Client: An isoleucine on one of the target's strands sits amid my minibinder's hydrophobic side chains. The target is a HEPN AbiU2-like domain-containing protein from Pseudomonas.

Target sequence: MISAEEKRQLCIHDMGPALGAMYCDLNDHLLDILLVWRQYEHLFAVDQATVQMLNDVAPAFFGVIQAQLWDSVMLGISKLTDRPVSFGNKTLSIQALPDLVEDPKVKDKVVSAIELALDYAKFARAHRNKRIAHNDLVHVQNRAGNALPAASREKIRASLKSIIDVLEILNGHYRESTMLYDDMISEGGAGRLVSVLRNSSKH

Starting binder, 79 residues: MKEYELFFVSGGVKYPVPIFSDDDVEEVQRKIREALEIIRKRNGGSKDFTPEELDELLDLLEELGIEIDQEMRRKVMEQ

Computed backbone of the complex, before any changes:
């Protein structure tokens, strides 16, 4: 079985100790954020009937889950695009990558892709801040609300894609492999939970 | 042949499964989505799978001409 540490050592072998470790750690964190976003979409962005069913079953629980999954994704995008140094230490951020890339042509591509990803991250940060301001209202809902509009979800996907594109420049140059981030396959996630609840609610 | 990594999540663990095809990325993704749709028709549209459905998916991908790293396939299925 290839462990997380063994995968990290393969990245170090292919990219060197500084770049390889940073790339591998960023990739692992990005996959975690993609998994959280996948749960949000499977619970709240399928259709209104699914959201109604979740609220019929456990409104307080799914209200909390919706808020927590949203906040986790927005925070994850913010951390991945954060400034490259905090309190004198490198952050786990795409902005830490350019100083680790020695090839000027690869560095230029990485810098350009980072600039685009920073622009997309503004949208995710603005949406997170809007939800924080909403949570200051007199009453916080004890149920799941409507999912984001499709256009807003596409902007979140575009932000995640722009971060993927930064990592793919390095992966393509150093590792000669293509990562299929959009085609993740999971066992026992939120989609399974929805299916089980839907079947138990049928008469 | 070109190498792709397909990500599986099973038992709370992420598995990067090497897959191989002569096709470009767009065609590989189309084949993956075709295989996913076949399984989803059988499982009532569920977007997450049982271990048996994961095994069927991997068989369908091989049937569509995608080679799968067998060591990693075994590891995913040992969950």
């Amino acid at each position: 079985m290839i462990s997380a540490e063994e995968k990290r050592q393969l990245c170090i072998h292919d990219m060197g100790p500084a770049l390889g470790a940073m790339y591998c750690d960023l990739n692992d964190h990005l996959l975690d954020i993609l998994l959280v976003w996948r749960q949000y979409e499977h619970l709240f962005a399928v259709d209104q009937a699914t959201v109604q069913m979740l609220n019929d079953v456990a409104p307080a629980f799914f209200g909390v889950i919706q808020a927590q999954l949203w906040d986790s994704v927005m925070l994850g995008i913010s951390k991945l695009t954060d400034r490259p140094v905090s309190f004198g230490n490198k952050t786990l951020s795409i902005q830490a990558l350019p100083d680790l890339v020695e090839d000027p042509k690869v560095k230029d591509k990485v810098v350009s892709a980072i600039e685009l990803a920073l622009d997309y991250a503004k949208f995710a940060r603005a949406h997170r801040n809007k939800r924080i301001a909403h949570n200051d209202l007199v009453h916080v809902q004890n149920r799941a609300g409507n999912a984001l509009p499709a256009a807003s979800r596409e902007k979140i996907r575009a932000s995640l894609k722009s971060i993927i594109d930064v990592l793919e420049i390095l992966n393509g140059h150093y590792r000669e492999s293509t990562m299929l981030y959009d085609d993740m396959i999971s066992e026992g996630g939120a989609g399974r939970l929805v299916s089980v609840l839907r079947n138990s609610s049928k008469h | 042949m070109k190498e792709y990594e397909l990500f599986f999540v099973s038992g709370g663990v992420k598995y990067p499964v090497p897959i191989f095809s002569d096709d470009d990325v767009e065609e590989v993704q189309r084949k993956i989505r075709e295989a996913l749709e076949i399984i989803r028709k059988r499982n009532g549209g569920s977007k997450d799978f049982t271990p048996e459905e994961l095994d069927e998916l991997l068989d369908l991908l091989e049937e569509l001409g995608i080679e799968i790293d067998q060591e990693m396939r075994r590891k995913v299925m040992e969950q």

Consultant: That is target Ile185, in the stretch that pairs with the binder's first strand. Every structure and binding outcome here is predicted, not measured. Each design is compared with the best so far, the parent.

Client: Would K14Q with K47D bind better or worse than the parent? Binder Lys14, on strand 2, forms salt bridges with target Asp28 and Asp32, while loop residue Lys47 meets target Arg38 and His42.

Consultant: Worse, by prediction. Gln14 hydrogen-bonds to Asp32 but loses the salt bridges, whereas Asp47 keeps both its partners. Removing a positive charge from that acidic patch is the likelier cost, though neither change is isolated.

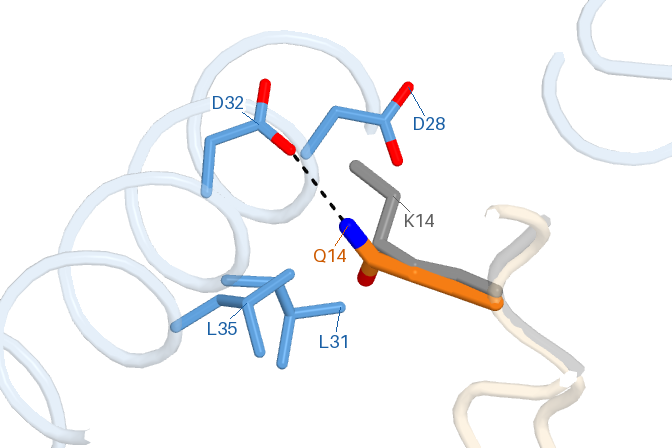
K14Q near target Asp28 and Asp32, with the old side chain gray, the new one orange and target residues blue. Only one of the repeated predictions is pictured each time, with dashes for its possible hydrogen bonds; the text counts only contacts that most of the models share.

Client: How would you classify I19R with L54Y? Binder Ile19, on strand 2, grazes target Leu180, and Leu54, on helix 2, grazes target Ile185 and Glu187.

Consultant: As strongly affinity-reducing in the model. Neither replacement holds a target contact, and binder Phe7 loses target Leu180 and Tyr181. The old residues may support the binder's own fold, which positions strand 1.

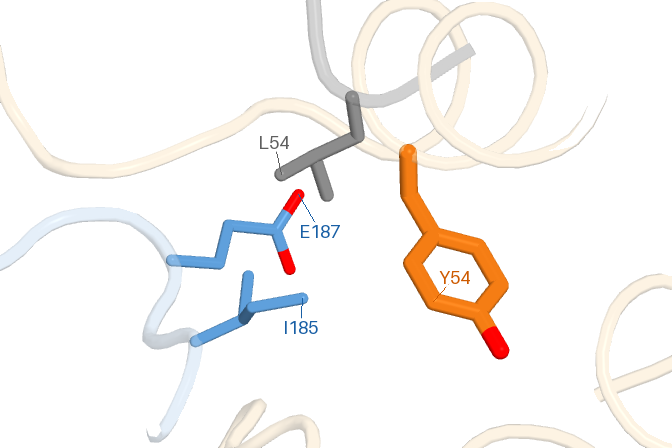
L54Y beside target Ile185 and Glu187.

Client: What's the verdict on S46Q? This binder loop serine lies at the fringe of target Gly191, Arg192 and Ser195.

Consultant: Unfavorable: weaker predicted binding. Gln46 rests against Ser195, and the contacts don't explain the decline.

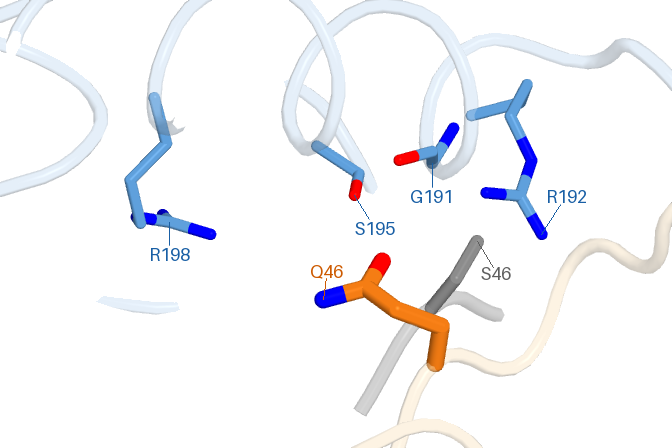
S46Q with target Gly191, Arg192 and Ser195.

Client: Will E5Y, R33D and K47D let the binder engage more strongly? Its Glu5, on strand 1, pairs with target Lys7, its Arg33, on helix 1, with target Asp183, and its Lys47 leans on target His42.

Consultant: No, it is expected to engage less strongly. Tyr5 lies against target Ser177 and Met179 without a salt bridge, Asp47 leaves His42, and Asp33 puts a negative charge beside Asp183. Turning attraction into repulsion is a plausible cause, though all three changes may contribute.

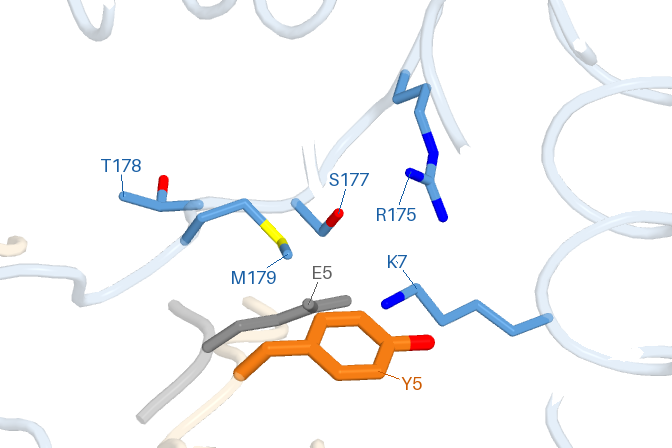
E5Y among target Lys7, Ser177 and Met179.

Client: Evaluate L6Y against the parent. Binder Leu6, on strand 1, nestles against target Leu180, Asp183 and Ile185.

Consultant: It probably underperforms. Tyr6 hydrogen-bonds to the Asp183 backbone but gives up Leu180 and Ile185, and binder Gln29 loses its bond to Asp183. The larger, more polar side chain seems a poor fit here.

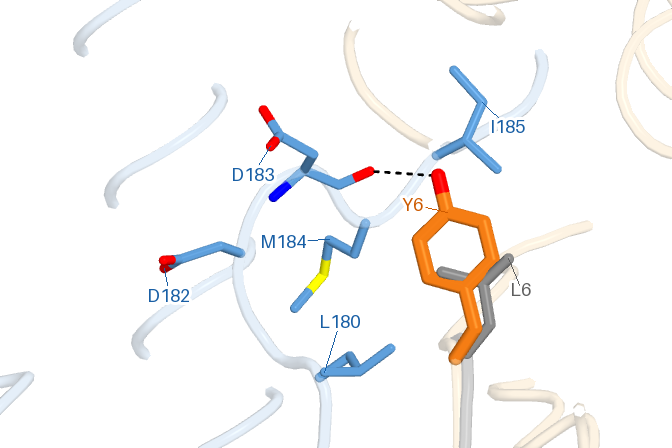
L6Y beside target Leu180, Asp183 and Ile185.

Client: If F49V were made, would binding suffer? Binder Phe49, in a loop, touches target Ile185 and bonds backbone to backbone with target Ser186.

Consultant: No, predicted binding improves, and this becomes the parent. Val49 keeps both interactions, while binder Phe8 and Ser10 now reach target Glu187. The gain may come from the neighbors settling differently, since the contacts at position 49 don't explain it.

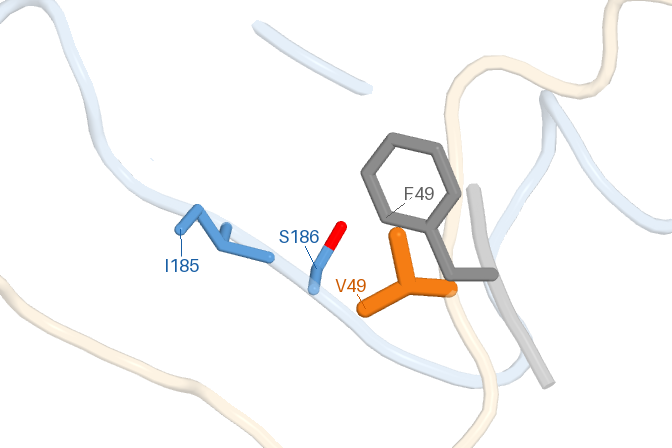
F49V next to target Ile185 and Ser186.

Client: Would F7I with S10V, both on strand 1, bind better or worse? Binder Phe7 touches target Leu31, Met179, Leu180 and Tyr181, and Ser10 hydrogen-bonds to target Glu187.

Consultant: Better, as modelled, so both carry forward. Ile7 exchanges Leu180 for target Met184, and Val10 loses the hydrogen bond. Isoleucine may fit this hydrophobic patch better, and beta-branched residues generally suit strands, but neither change can take sole credit.

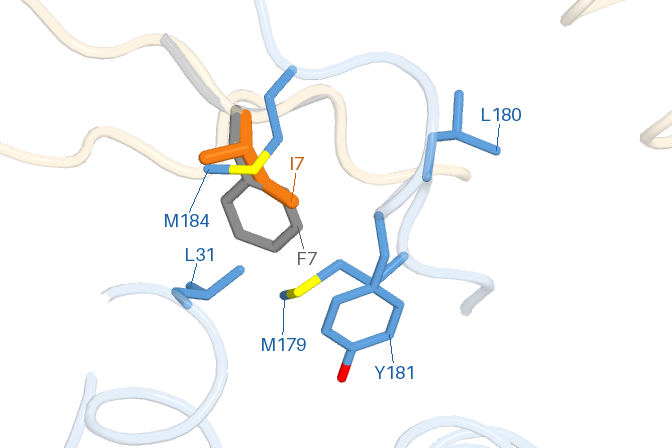
F7I among target Leu31, Met179, Tyr181 and Met184.

Client: Is E5D with P51L enhancing, reducing or neutral? Binder Glu5 now bridges to target Lys7 and Arg175, and Pro51, on helix 2, touches target Glu187.

Consultant: Neutral for predicted affinity. The shorter Asp5 loses the salt bridges but bonds to target Ser177 and keeps its backbone pairing with target Thr178 and Leu180. Leu51 only skims Glu187. The backbone may be what matters most at position 5.

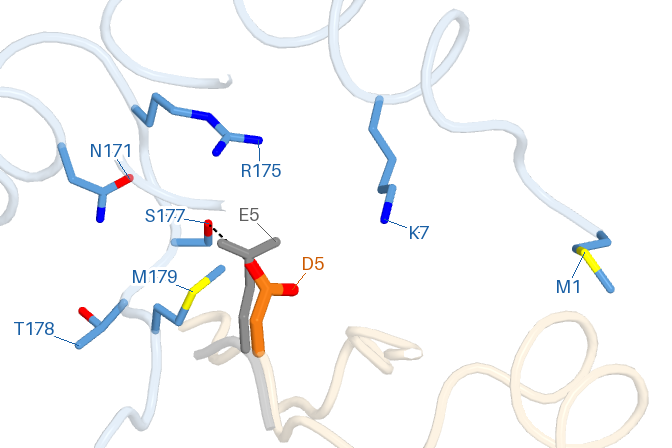
E5D with target Lys7, Arg175 and Ser177.

Client: What's the verdict on E5A with V49M? They replace that same bridging glutamate and the binder valine resting on target Ile185.

Consultant: Indifferent: no real change in computed binding. Ala5 has no salt bridges and Met49 leaves Ile185, yet both retain their backbone hydrogen bonds, which may be enough here.

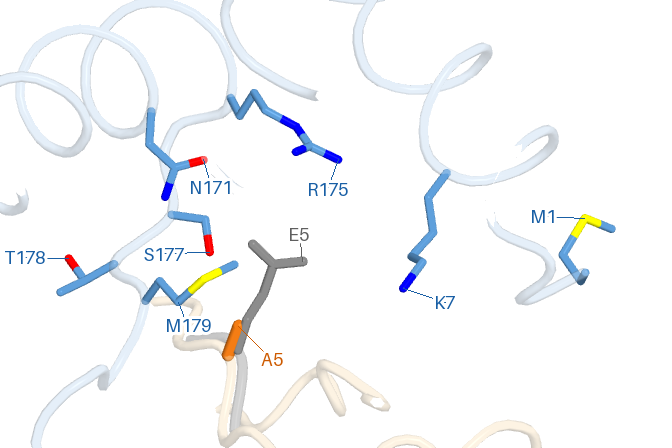
E5A near target Lys7, Arg175 and Met179.

Client: Will E3H, E5T and V9N strengthen engagement? Along binder strand 1, Glu3 touches target Ser177, Glu5 has its salt bridges, and Val9 touches target Leu35 and Ser186.

Consultant: No, it should engage about as strongly, by prediction. His3 and Thr5 hydrogen-bond to Ser177 and Asn9 to Ser186, while binder Asp48 loses its bonds to target Arg38 and Ser186. The strand pairing survives, and gains may offset losses.

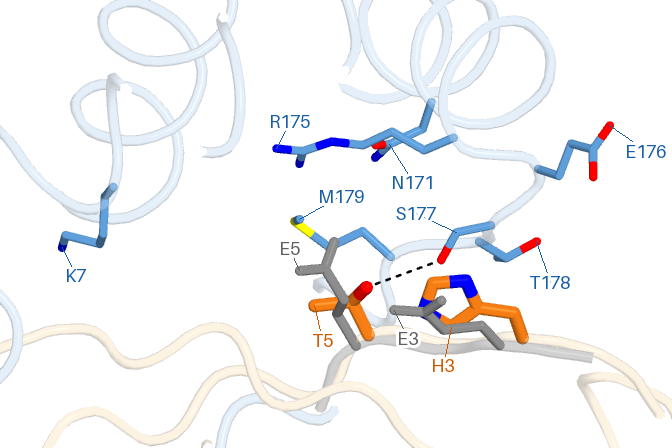
E5T and E3H beside target Arg175, Ser177 and Thr178.

Client: How does L6R with V28A compare? Binder Leu6 contacts target Asp183 and Ile185, and Val28, on helix 1, brushes target Leu180.

Consultant: It probably underperforms the parent by a wide margin. Arg6 touches Leu180 and Ile185 and bonds to the target backbone at Asp182 and Asp183, but binder Gln29 and Arg33 lose their bonds to Asp183. Ala28 has no lasting contact. Arginine may disrupt that polar network, and alanine may loosen the binder's core.

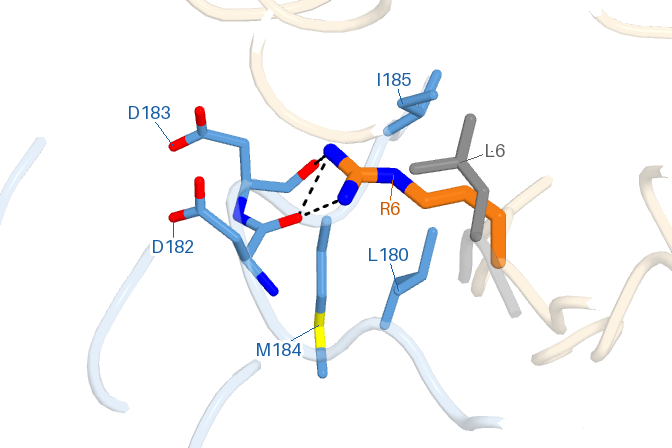
L6R among target Leu180, Asp182, Asp183 and Ile185.

Client: Would binding suffer with R33E, V49T and L57F? Binder Arg33 pairs with target Asp183, while Val49 and helix 2's Leu57 touch target Ile185.

Consultant: Yes, predicted binding suffers. Glu33 loses the salt bridge, Thr49 leaves Ile185 but adds a backbone bond to target Gly188, and Phe57 stays on Ile185. An acid at position 33 again accompanies a decline, which makes it a suspect, though it is never changed alone.

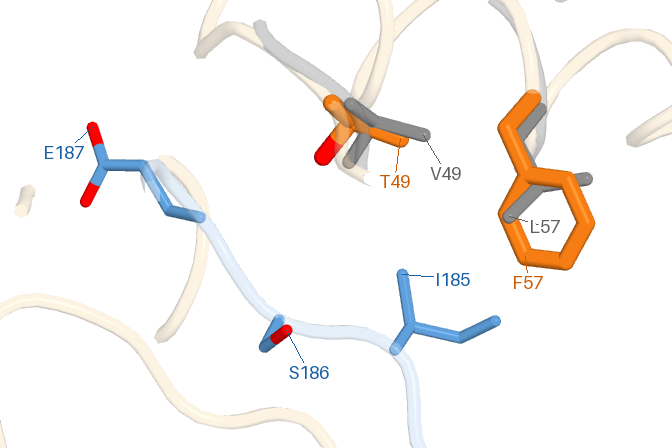
V49T and L57F around target Ile185 and Ser186.

Client: Would P51L alone bind better or worse? The binder's proline sits against target Glu187.

Consultant: Neither; the prediction is about the same. Leu51 largely lets go of Glu187, and binder Val49 gains a backbone bond to target Gly188. The proline's contact looks dispensable.

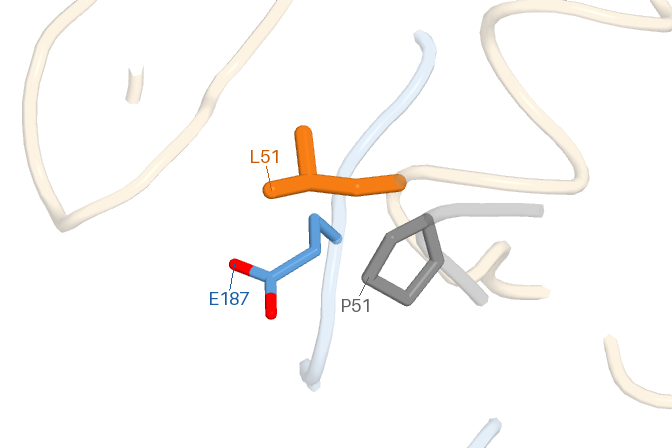
P51L beside target Glu187.

Client: How do you classify L36V with K47R? Binder Leu36, on helix 1, touches target Ile185. Binder Lys47 touches target His42 and Gly191, and its backbone bonds to target Arg38.

Consultant: Neutral, as computed. Val36 scarcely reaches Ile185, while Arg47 keeps Arg38 and His42 and trades Gly191 for target Val46. Both changes preserve the side chain's character, which may be why they are tolerated.

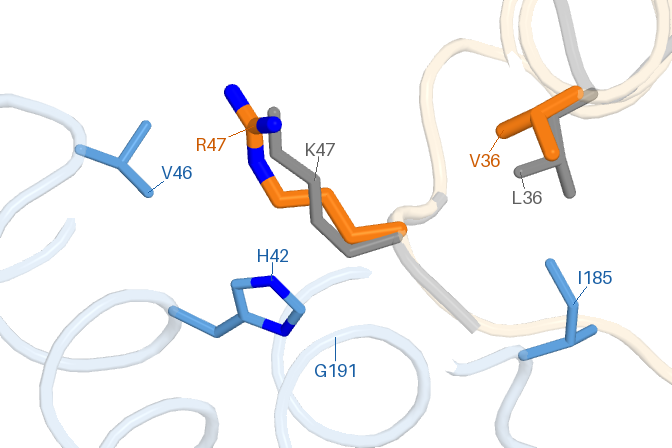
K47R and L36V with target His42, Val46, Ile185 and Gly191.

Client: What's the verdict on E3K, L36A and V49F? Binder Glu3 lies against target Ser177, and Leu36 and Val49 against target Ile185.

Consultant: Favorable: stronger predicted binding, making this the parent. Lys3 keeps Ser177 despite approaching the like-charged target Arg175, Ala36 leaves the target, and Phe49 makes the same contacts as valine. Binder Glu5 gains a hydrogen bond to Ser177, and Lys14 to the backbone of target Asp28. Valine beat phenylalanine earlier, so context seems to matter. Perhaps the small Ala36 leaves room for the ring, but no design isolates that.

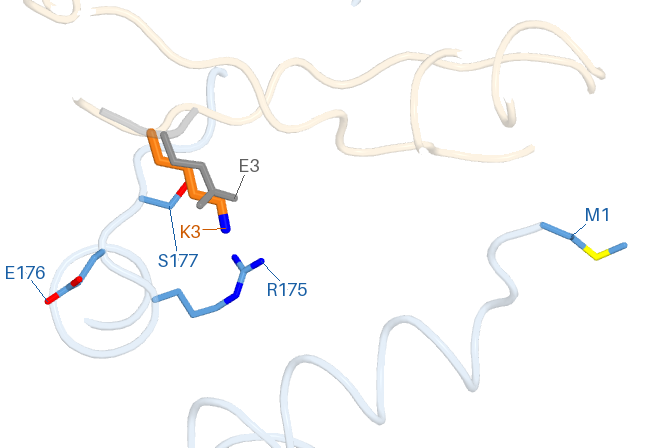
E3K near target Arg175 and Ser177.

Client: Will Q29I, R33K and F49D make it engage more strongly? Binder Gln29 and Arg33 hold target Asp183 from helix 1, and Phe49 meets target Ile185 and Ser186.

Consultant: No, less strongly in the model. Ile29 touches Asp183 without a hydrogen bond, Lys33 hardly reaches it, and Asp49 loses both Ile185 and the backbone bond to Ser186. Either the weakened polar network or a charge in a hydrophobic spot could be responsible.

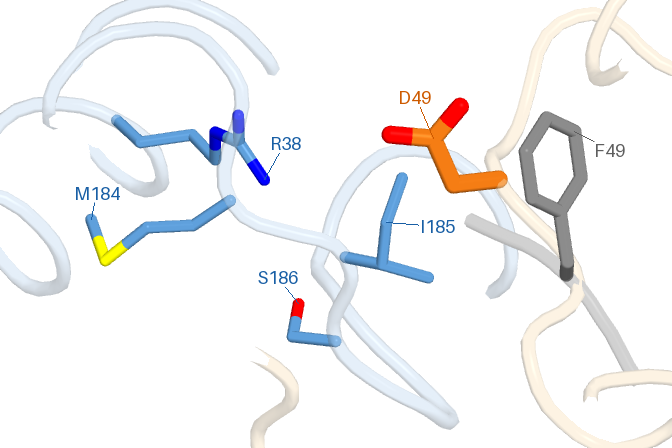
F49D beside target Arg38, Ile185 and Ser186.

Client: Evaluate V10T. Binder Val10 makes only glancing contact with target Glu187.

Consultant: It probably matches the parent. Thr10 hydrogen-bonds to Glu187, while binder Lys14 loses its bond to the backbone of target Asp28. The new bond may do little more than replace bonds to water.

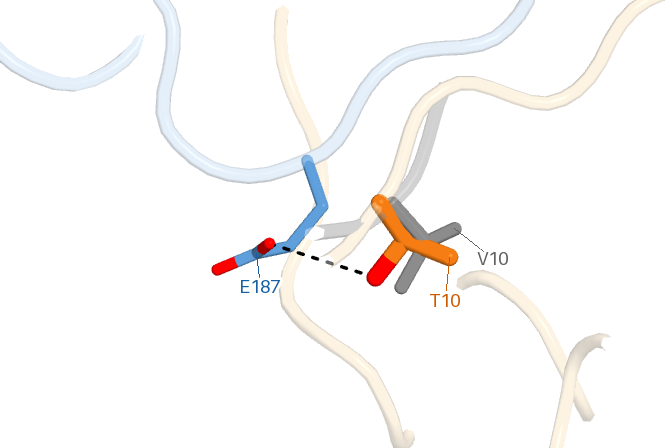
V10T next to target Glu187.

Client: Which design comes out best overall?

Consultant: The one carrying E3K, F7I, S10V and L36A, with position 49 back at phenylalanine. It is predicted to bind far better than the start, and its interface is modelled with confidence.

Final sequence: MKKYELIFVVGGVKYPVPIFSDDDVEEVQRKIREAAEIIRKRNGGSKDFTPEELDELLDLLEELGIEIDQEMRRKVMEQ

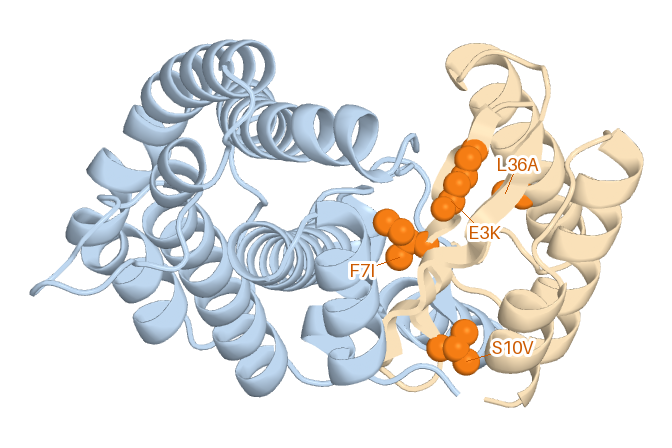
The final complex, with the target pale blue, the binder pale orange and side chains that differ from the start as orange spheres.

Client: So what does this target want from a binder?

Consultant: The predictions favor a strand whose backbone pairs with target Thr178, Leu180, Ile185 and Glu187, through binder positions 3, 5, 7 and 9. They also favor hydrophobic cover for target Ile185, supplied by binder Leu6, Phe8, Phe49 and Leu57, with binder Ile7 against target Met179, Tyr181 and Met184. Position 49 does well with valine or phenylalanine, apparently depending on its surroundings.

Around that center, they favor complementary polar groups: binder Lys14 at target Asp28 and Asp32, binder Gln29 and Arg33 at target Asp183, and, less strictly, binder Asp48 at target Arg38. Binder positions 3, 5, 10 and 51 look tolerant, and position 36 can be small.

They argue against tyrosine at 6 and glutamine at 46. On the less direct evidence of combined changes, they also disfavor arginine at 6, acids at 33 or 49, losing the charge at 14, and large polar replacements for binder Ile19 and Leu54, even though those two hardly meet the target.